Designing an antibody Fv against a Spartinivicinus Hpt domain

The surface this Fv covers is a mostly helical face of an Hpt domain-containing protein from Spartinivicinus. A phenylalanine and a methionine form a hydrophobic patch, an asparagine and a threonine lie along the adjoining helix, and beyond them comes a charged stretch of glutamates and lysines. None of these binders has been made or tested, so all structures and binding effects are predictions.

Target sequence: MIESHVDLDAILELKAVMEDEFAMLVETFMRDSSMRIEGMASAIAESDAYRLRELAHSMKGSCFNMGIMPLGNMCLTLEEKGKKGDIRGTETVLADIEQEYKLVEGFLKSTIN

Starting Fv: VH: DVQLQESGPGLVKPSQSLSLTCTVTGYANPSKYILNWIRQFPGNKLEWMGYILADGDTDYNPSLKSRISITRDTSKNQFFLQLNSVTTEDTATYYCAILNDAVDYWGQGTLVTVSA VL: DIVLTQSPTIMSVSPGEKVTLTCSASSSVSTDDLYWYQQKPGSSPKVWIYSTSKLASGVPARFSGSGSGTSYSLTISSMEAEDAASYFCLQDDTDPYTFGGGTKLELK

In silico complex, binder last:
Amino acid sequence: MIESHVDLDAILELKAVMEDEFAMLVETFMRDSSMRIEGMASAIAESDAYRLRELAHSMKGSCFNMGIMPLGNMCLTLEEKGKKGDIRGTETVLADIEQEYKLVEGFLKSTIN
Amino acid sequence: DVQLQESGPGLVKPSQSLSLTCTVTGYANPSKYILNWIRQFPGNKLEWMGYILADGDTDYNPSLKSRISITRDTSKNQFFLQLNSVTTEDTATYYCAILNDAVDYWGQGTLVTVSA
Amino acid sequence: DIVLTQSPTIMSVSPGEKVTLTCSASSSVSTDDLYWYQQKPGSSPKVWIYSTSKLASGVPARFSGSGSGTSYSLTISSMEAEDAASYFCLQDDTDPYTFGGGTKLELK
Repeated sequence: MIESHVDLDAILELKAVMEDEFAMLVETFMRDSSMRIEGMASAIAESDAYRLRELAHSMKGSCFNMGIMPLGNMCLTLEEKGKKGDIRGTETVLADIEQEYKLVEGFLKSTIN
Repeated sequence: DVQLQESGPGLVKPSQSLSLTCTVTGYANPSKYILNWIRQFPGNKLEWMGYILADGDTDYNPSLKSRISITRDTSKNQFFLQLNSVTTEDTATYYCAILNDAVDYWGQGTLVTVSA
Repeated sequence: DIVLTQSPTIMSVSPGEKVTLTCSASSSVSTDDLYWYQQKPGSSPKVWIYSTSKLASGVPARFSGSGSGTSYSLTISSMEAEDAASYFCLQDDTDPYTFGGGTKLELK
């Protein structure tokens, strides 16, 4: 159920209010999220906890602003691991983020045809 | 809407263990929560006790680390606090909380009194 | 641990007056990781300001936050009766997360 992954009412309200600008909001979110996920993968491979923290923080913020709470909470987990300087198990959390993002991305694409 | 509710005994004897449950409702998605335990002493001082991350990893306030355990049952959306070897200085209102920057969710709090 | 010191412990203010609450940190805190909470008697704390200066949802525009490094403040441009509460700062930059001791703001 998509409702367990996004605040559907909030997203549909944004779409109704923003009209033509909604597509740009969604496209910007998807582009930035893809870049941040790639950056987080690089940060993990390089054991760069600070960069992991910063990228996860940014993606968390974008998710929460759009009502995409499960993905945002996964990003918050990576942010907290980056704060601690402990990147053990972050590959698994990032894999979960990638899986959740693909589901969210598919939904968002359907809102803009 | 997300709601948190603490439950457990309101009175605990010194040297025993304090055990509390946090039940989370209104979150229908399968992803995990980051759940914090925070207590407020008489006189209103707040203390972060620790959290459990979405992957089950925990971190605890060093002042409590030898005595505290935070666990969860994700199938029931329940989180648990255990604090061992309590003294009267552990008398406080205990909260569970989800802290998400601009929006946070706190339980109503439950008073636990440690008294002989 | 980062110690957050709030002073004064109690502040009494007349309606319409400007209020400034301070939070001093024992070492530097990132502006992204400094929060203010409001708590009224009988209720749990509520996030009021996050990331130093961003207002939580529903917070009146008369509130603002500022600061950096070790010195942070919450300002109310004009005191209203509903603003009487206890205010706590929180940092989550460094584990453990720590709260300030709070300032009780009273209406004179």

Numbering is sequential along each chain. Binder residues are always marked heavy or light, and unmarked residues belong to the target. Each mutant is built on the running best, initially the starting Fv.

Mutant 1 combines heavy A28→E, heavy P30→L and heavy L53→D. In CDR-H1, the alanine grazes S4 and the proline has no steady contact, while the CDR-H2 leucine rests against T77, E80 and K81. Predicted affinity is lower. The glutamate reaches S4 and the aspartate pairs with K81, but the hydrogen bonds from heavy Y51 to E80 and from the heavy A54 backbone to T77 disappear. An acid may be a poor substitute for leucine so close to E80.

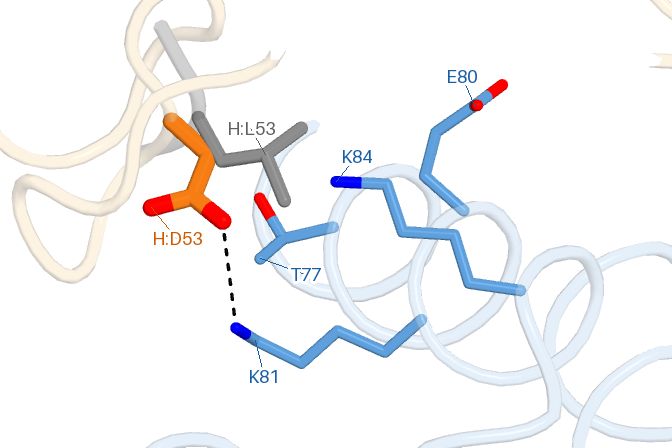
Heavy L53→D, with the old side chain gray, the new one orange, and target residues T77, E80, K81 and K84 blue. Here and below, any dashes link polar atoms that lie close in one sampled model; the description keeps to bonds found in a majority of the models.

Mutant 2 makes two CDR-H2 swaps, heavy D55→A and heavy D59→I. The first aspartate forms a salt bridge with K81 and touches V93, and the second lies against K84. This is a far poorer predicted binder, with no reliable pose. Removing acids beside the lysines plausibly costs electrostatic attraction, though neither swap is tested alone.

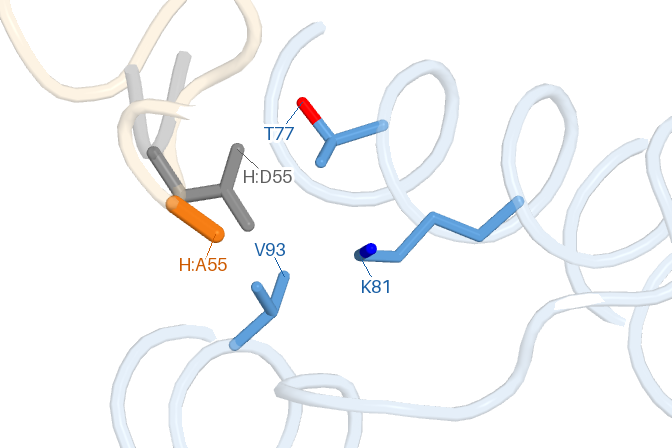
Heavy D55→A with target residues T77, K81 and V93.

Mutant 3 carries heavy A28→D and heavy I34→V, both in CDR-H1. The alanine only brushes S4, whereas the isoleucine sits on L76 and T77. Predicted affinity increases greatly, and this becomes the running best. The aspartate has no steady contact, but the valine keeps L76 and adds a backbone hydrogen bond to N73. Heavy N100 also bonds to N73, light D93 gains a backbone bond to R53, and light Y97 settles against E80. The smaller valine may let the loops seat more closely, although the two swaps share the credit.

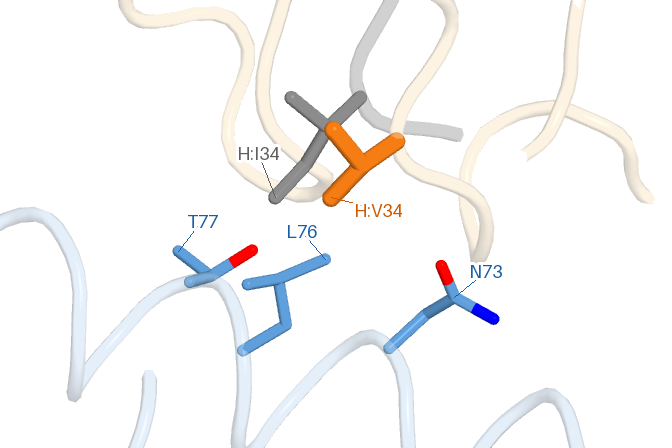
Heavy I34→V with target residues N73, L76 and T77.

Mutant 4 pairs heavy V34→T with light D92→R in CDR-L3. The valine contacts N73 and L76, and the aspartate makes a backbone hydrogen bond to K83. It scores below the running best. Arginine keeps the K83 bond and threonine still touches L76, but heavy positions 34 and 100 lose their bonds to N73, and light D93 loses its backbone bond to R53. A hydroxyl beside L76 or a positive charge near K83 could be responsible.

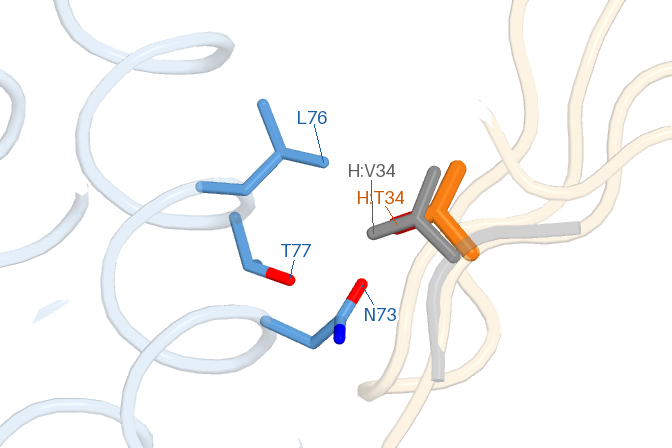
Heavy V34→T with target residues N73, L76 and T77.

Mutant 5 is heavy L53→T alone, replacing the leucine that covers T77 and E80. The swap is predicted to destabilize the complex severely. Threonine reaches only T77, the pose shifts, and light Y97 no longer rests against E80. Leucine's longer nonpolar side chain probably helps set how the Fv sits on this helix.

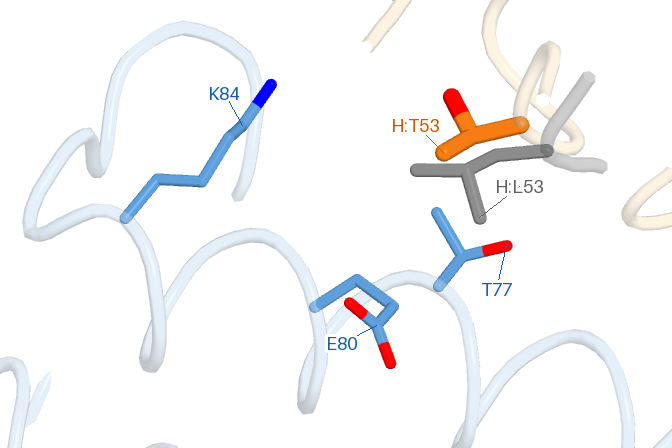
Heavy L53→T with target residues T77, E80 and K84.

Mutant 6 brings together heavy Y33→F, heavy Y51→L and heavy D57→E. The first tyrosine skims M69, P70 and N73, the second touches and hydrogen bonds to E80, and the aspartate pairs with K81. Predicted affinity is about unchanged, so the running best stays. Phenylalanine rests on M69 and glutamate keeps the salt bridge, while leucine loses E80. New packing of heavy V34 on N73 and heavy A54 on M74 may offset that loss.

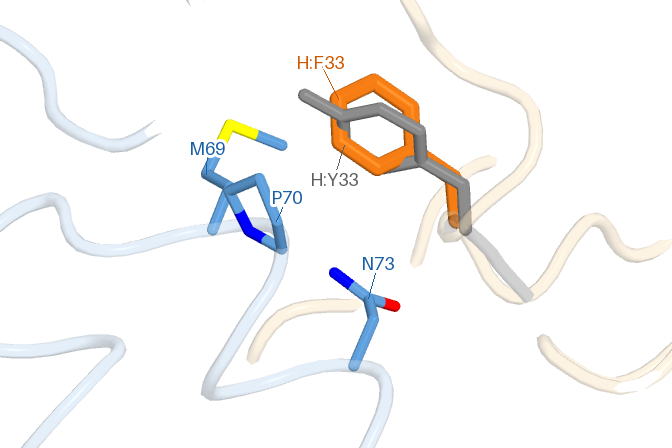
Heavy Y33→F with target residues M69, P70 and N73.

Mutant 7 is light Y97→D, at a CDR-L3 tyrosine that lies against E80 and hydrogen bonds to it. Predicted affinity decreases. The aspartate merely grazes K83, and heavy N100 loses its bond to N73, although heavy K32 gains bonds to S4 and N73. A short acid presumably cannot replace a long aromatic hydrogen bond donor facing a glutamate.

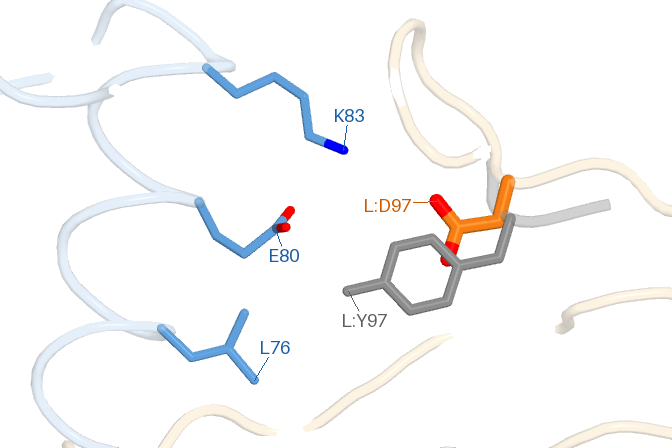
Light Y97→D with target residues L76, E80 and K83.

Mutant 8 is heavy T58→W, at a CDR-H2 threonine in marginal contact with K84. It scores about level with the running best and is not kept. Tryptophan makes the same faint contact, which suggests that the extra bulk stays outside the interface.

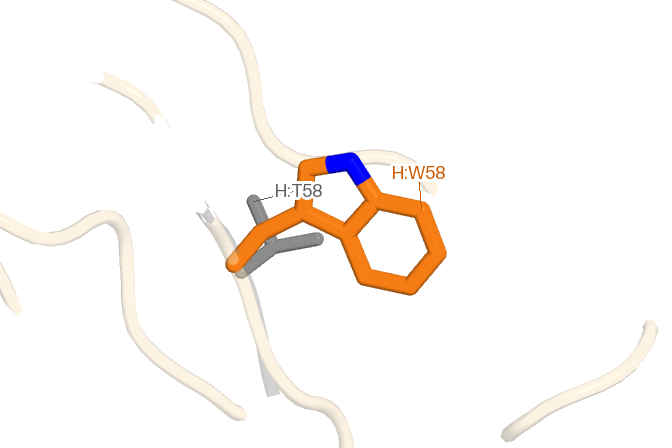
Heavy T58→W, with no target residue close enough to draw.

Mutant 9 combines heavy D57→M and light Y97→N. The aspartate forms a salt bridge with K81, and the tyrosine engages E80. Predicted affinity is much lower. Methionine only brushes K81 and D86, and asparagine finds no steady partner. Giving up both polar interactions apparently outweighs a new salt bridge between light D95 and K84.

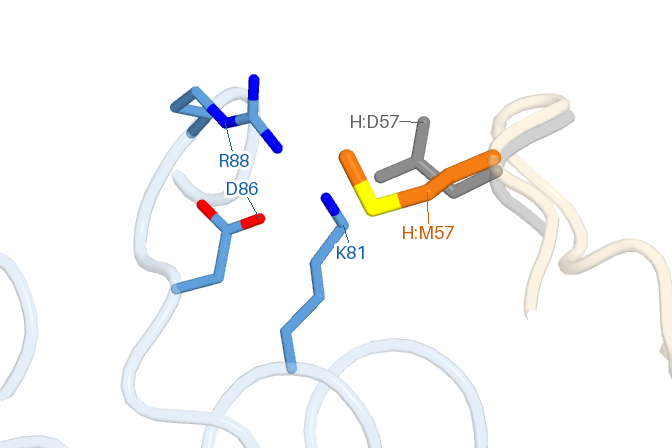
Heavy D57→M with target residues K81, D86 and R88.

Mutant 10 has light Y97→N by itself, again replacing the tyrosine on E80. It is a poorer predicted binder than the running best. Asparagine makes no lasting contact, so even a neutral hydrogen bond donor seems inadequate without the tyrosine's reach. The drop is milder than in mutant 9, implying that heavy D57→M has its own cost there.

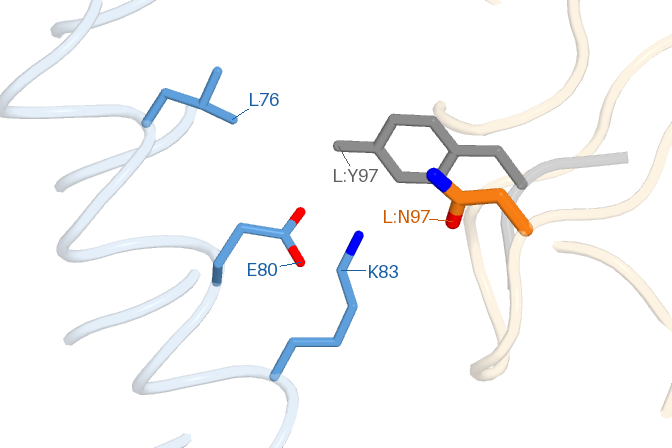
Light Y97→N with target residues L76, E80 and K83.

Mutant 11 is heavy A54→I in CDR-H2, where the alanine makes a backbone hydrogen bond to T77. The swap is predicted to stabilize the complex and is carried forward. Isoleucine retains that bond and adds packing against N73, M74 and T77. It likely covers a piece of helix surface that alanine is too small to reach.

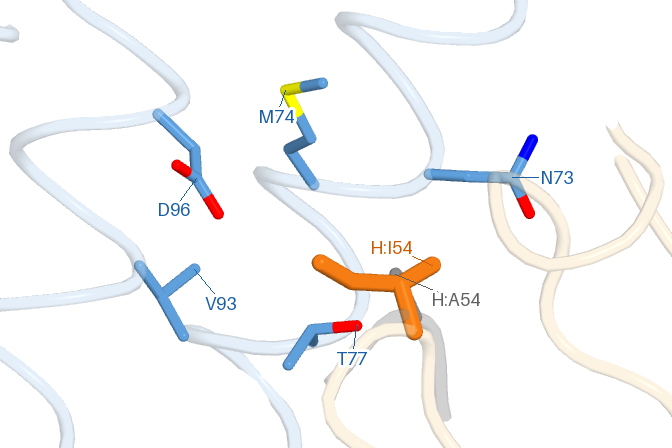
Heavy A54→I with target residues N73, M74, T77, V93 and D96.

Mutant 12 carries heavy K32→N in CDR-H1 and heavy N100→W in CDR-H3. The lysine touches P70, and the original asparagine rests on F64 and M69 while bonding to N73. It scores far below the running best. Both replacements keep those contacts, and salt bridges to K60 and R53 appear elsewhere. However, heavy Y33 and heavy V34 lose their hold on N73, and heavy D101 leaves F64. The bulky indole may be crowding its neighbors away from the target.

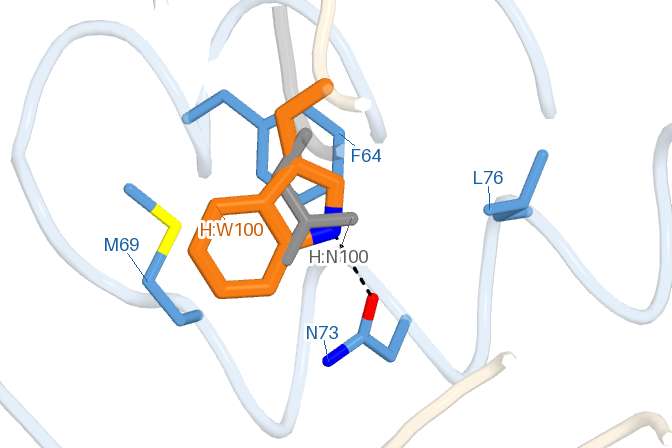
Heavy N100→W with target residues F64, M69, N73 and L76.

Mutant 13 makes heavy Y27→L, heavy N100→D and heavy V103→H. The CDR-H1 tyrosine has no steady contact at this stage, the asparagine contacts F64, M69 and N73, and the CDR-H3 valine touches M69. Predicted affinity is higher, and all three swaps enter the running best. Leucine stays off the target and aspartate preserves the asparagine's contacts. Histidine lies against both F64 and M69 and hydrogen bonds to the F64 backbone. That added grip is a plausible explanation, but no mutant isolates it.

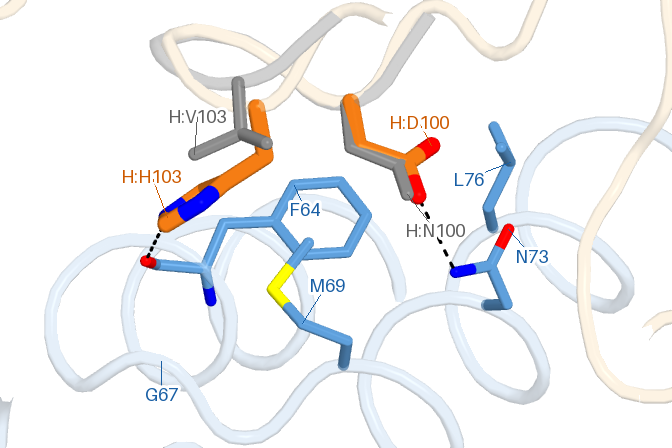
Heavy N100→D and heavy V103→H with target residues F64, G67, M69, N73 and L76.

Mutant 14 pairs heavy V34→D with heavy Y51→R, replacing the valine on N73 and L76 and a tyrosine bonded to E80. Predicted affinity decreases sharply, and the complex cannot be modelled with confidence. Arginine might look like a natural partner for E80, but burying an aspartate against L76 could cost more than that pairing returns.

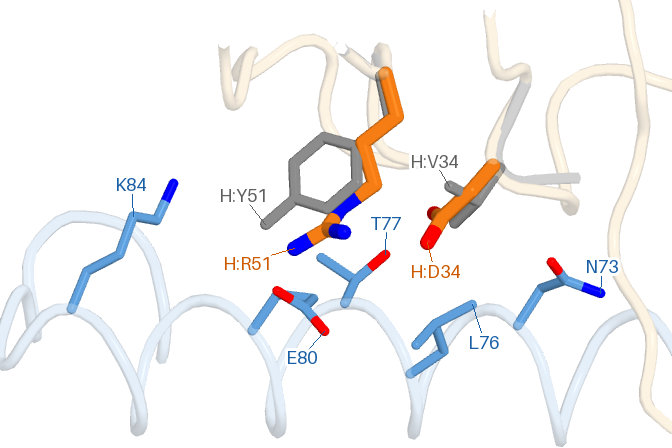
Heavy V34→D and heavy Y51→R laid onto the earlier design's pose, with target residues N73, L76, T77, E80 and K84.

Mutant 15 combines heavy V34→K, heavy L53→W and light Y97→W. The valine contacts N73 and L76, the leucine covers T77 and E80, and the tyrosine bonds to E80. The result is a much poorer predicted binder. There is no dependable pose to inspect, but three larger side chains facing the same helix probably overfill the interface.

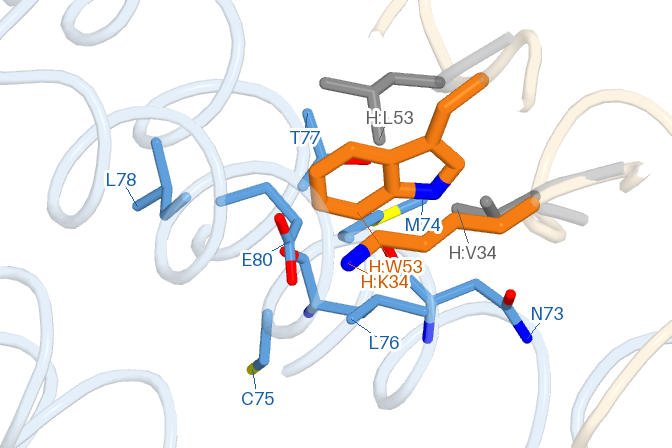
Heavy L53→W and heavy V34→K laid onto the earlier design's pose, with target residues N73 through L78 and E80.

Mutant 16 has heavy P30→A, heavy K32→L and heavy D101→E. The proline lacks a steady contact, the lysine skims P70, N73 and M74, and the CDR-H3 aspartate lies against F64. Predicted affinity hardly moves, and the swaps are not kept. Alanine stays clear of the target, leucine rests on P70, and glutamate keeps F64. These positions seem tolerant of at least these changes.

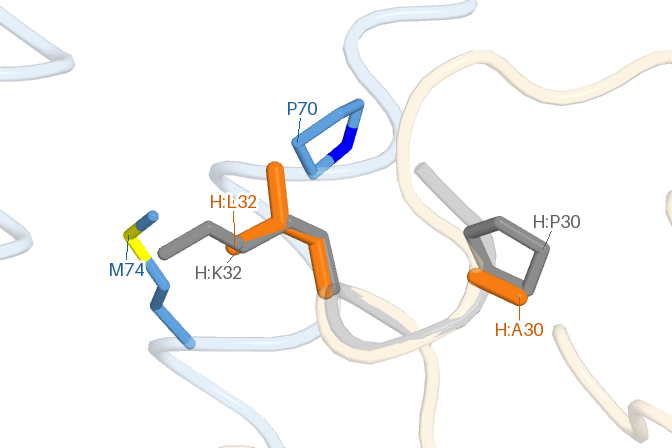
Heavy K32→L and heavy P30→A with target residues P70 and M74.

Mutant 17 carries heavy D28→L, heavy V34→Y and light Y97→H. The aspartate now touches S4, the valine contacts N73 and L76, and the tyrosine engages E80. Together the swaps are predicted to destabilize the complex greatly, and no trustworthy pose emerges. An aromatic ring may not fit the valine's space, and histidine may fall short of E80.

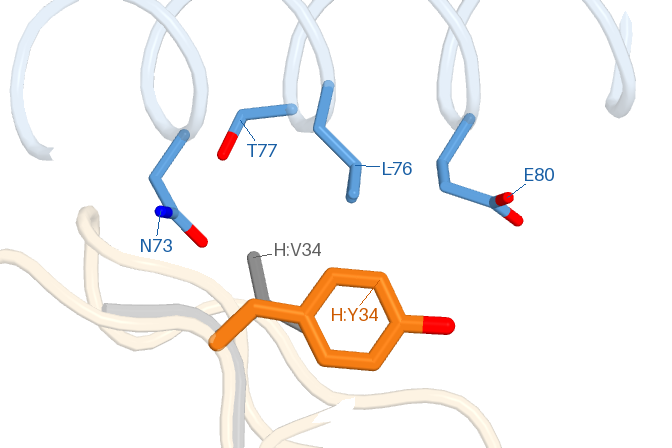
Heavy V34→Y with target residues N73, L76, T77 and E80.

Mutant 18 combines heavy Y51→D, heavy L53→N and light D32→Y. The tyrosine bonds to E80, the leucine covers T77 and E80, and the CDR-L1 aspartate touches and hydrogen bonds to H57. It scores far below the running best. The pose is too uncertain to show why, though an acid facing E80 and the loss of leucine's packing are reasonable suspects.

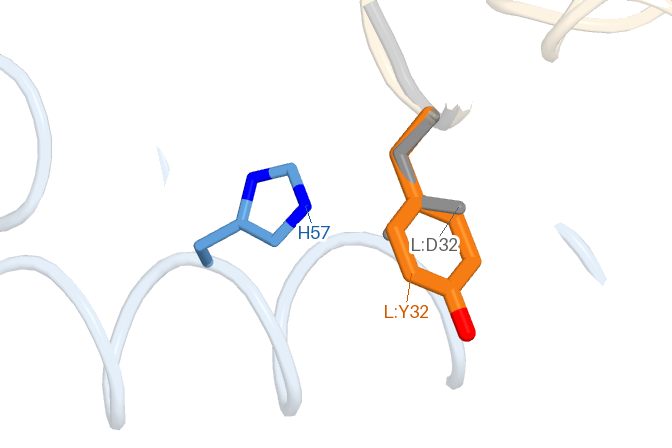
Light D32→Y laid onto the earlier design's pose, with target residue H57.

The best design overall is mutant 13, with far higher predicted affinity than the start. It carries heavy Y27→L, heavy A28→D, heavy I34→V, heavy A54→I, heavy N100→D and heavy V103→H, and its light chain is unchanged.

Final Fv: VH: DVQLQESGPGLVKPSQSLSLTCTVTGLDNPSKYVLNWIRQFPGNKLEWMGYILIDGDTDYNPSLKSRISITRDTSKNQFFLQLNSVTTEDTATYYCAILDDAHDYWGQGTLVTVSA VL: DIVLTQSPTIMSVSPGEKVTLTCSASSSVSTDDLYWYQQKPGSSPKVWIYSTSKLASGVPARFSGSGSGTSYSLTISSMEAEDAASYFCLQDDTDPYTFGGGTKLELK

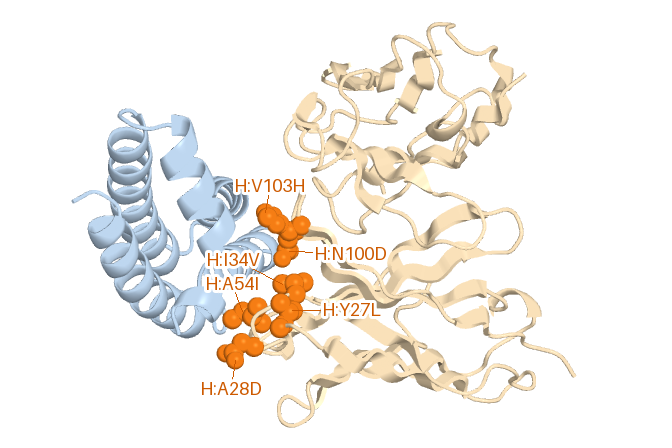
The whole final complex, with the target pale blue, the binder pale orange, and side chains that differ from the start as orange spheres.

Against this target, the predictions favor closely fitted aliphatic side chains along the helix from N73 to E80: a compact valine at heavy 34, leucine at heavy 53 and isoleucine at heavy 54. E80 is best served by tyrosine at light 97. Heavy Y51 also bonds to it, although leucine is tolerated there in one combination. For K81 and K84, the predictions favor acids at heavy 55, 57 and 59. At the F64 and M69 patch they favor heavy H103 together with heavy D100, which keeps the bond to N73.

The changes to avoid, on the same predicted evidence, are short polar residues at heavy 53 or light 97 and removal of the CDR-H2 acids. Polar, charged or bulky residues at heavy 34 and tryptophan at heavy 100 also look unfavorable, though these appear only alongside other swaps. Heavy 30 and heavy 58 hardly engage the target and show no predicted benefit from the swaps tried.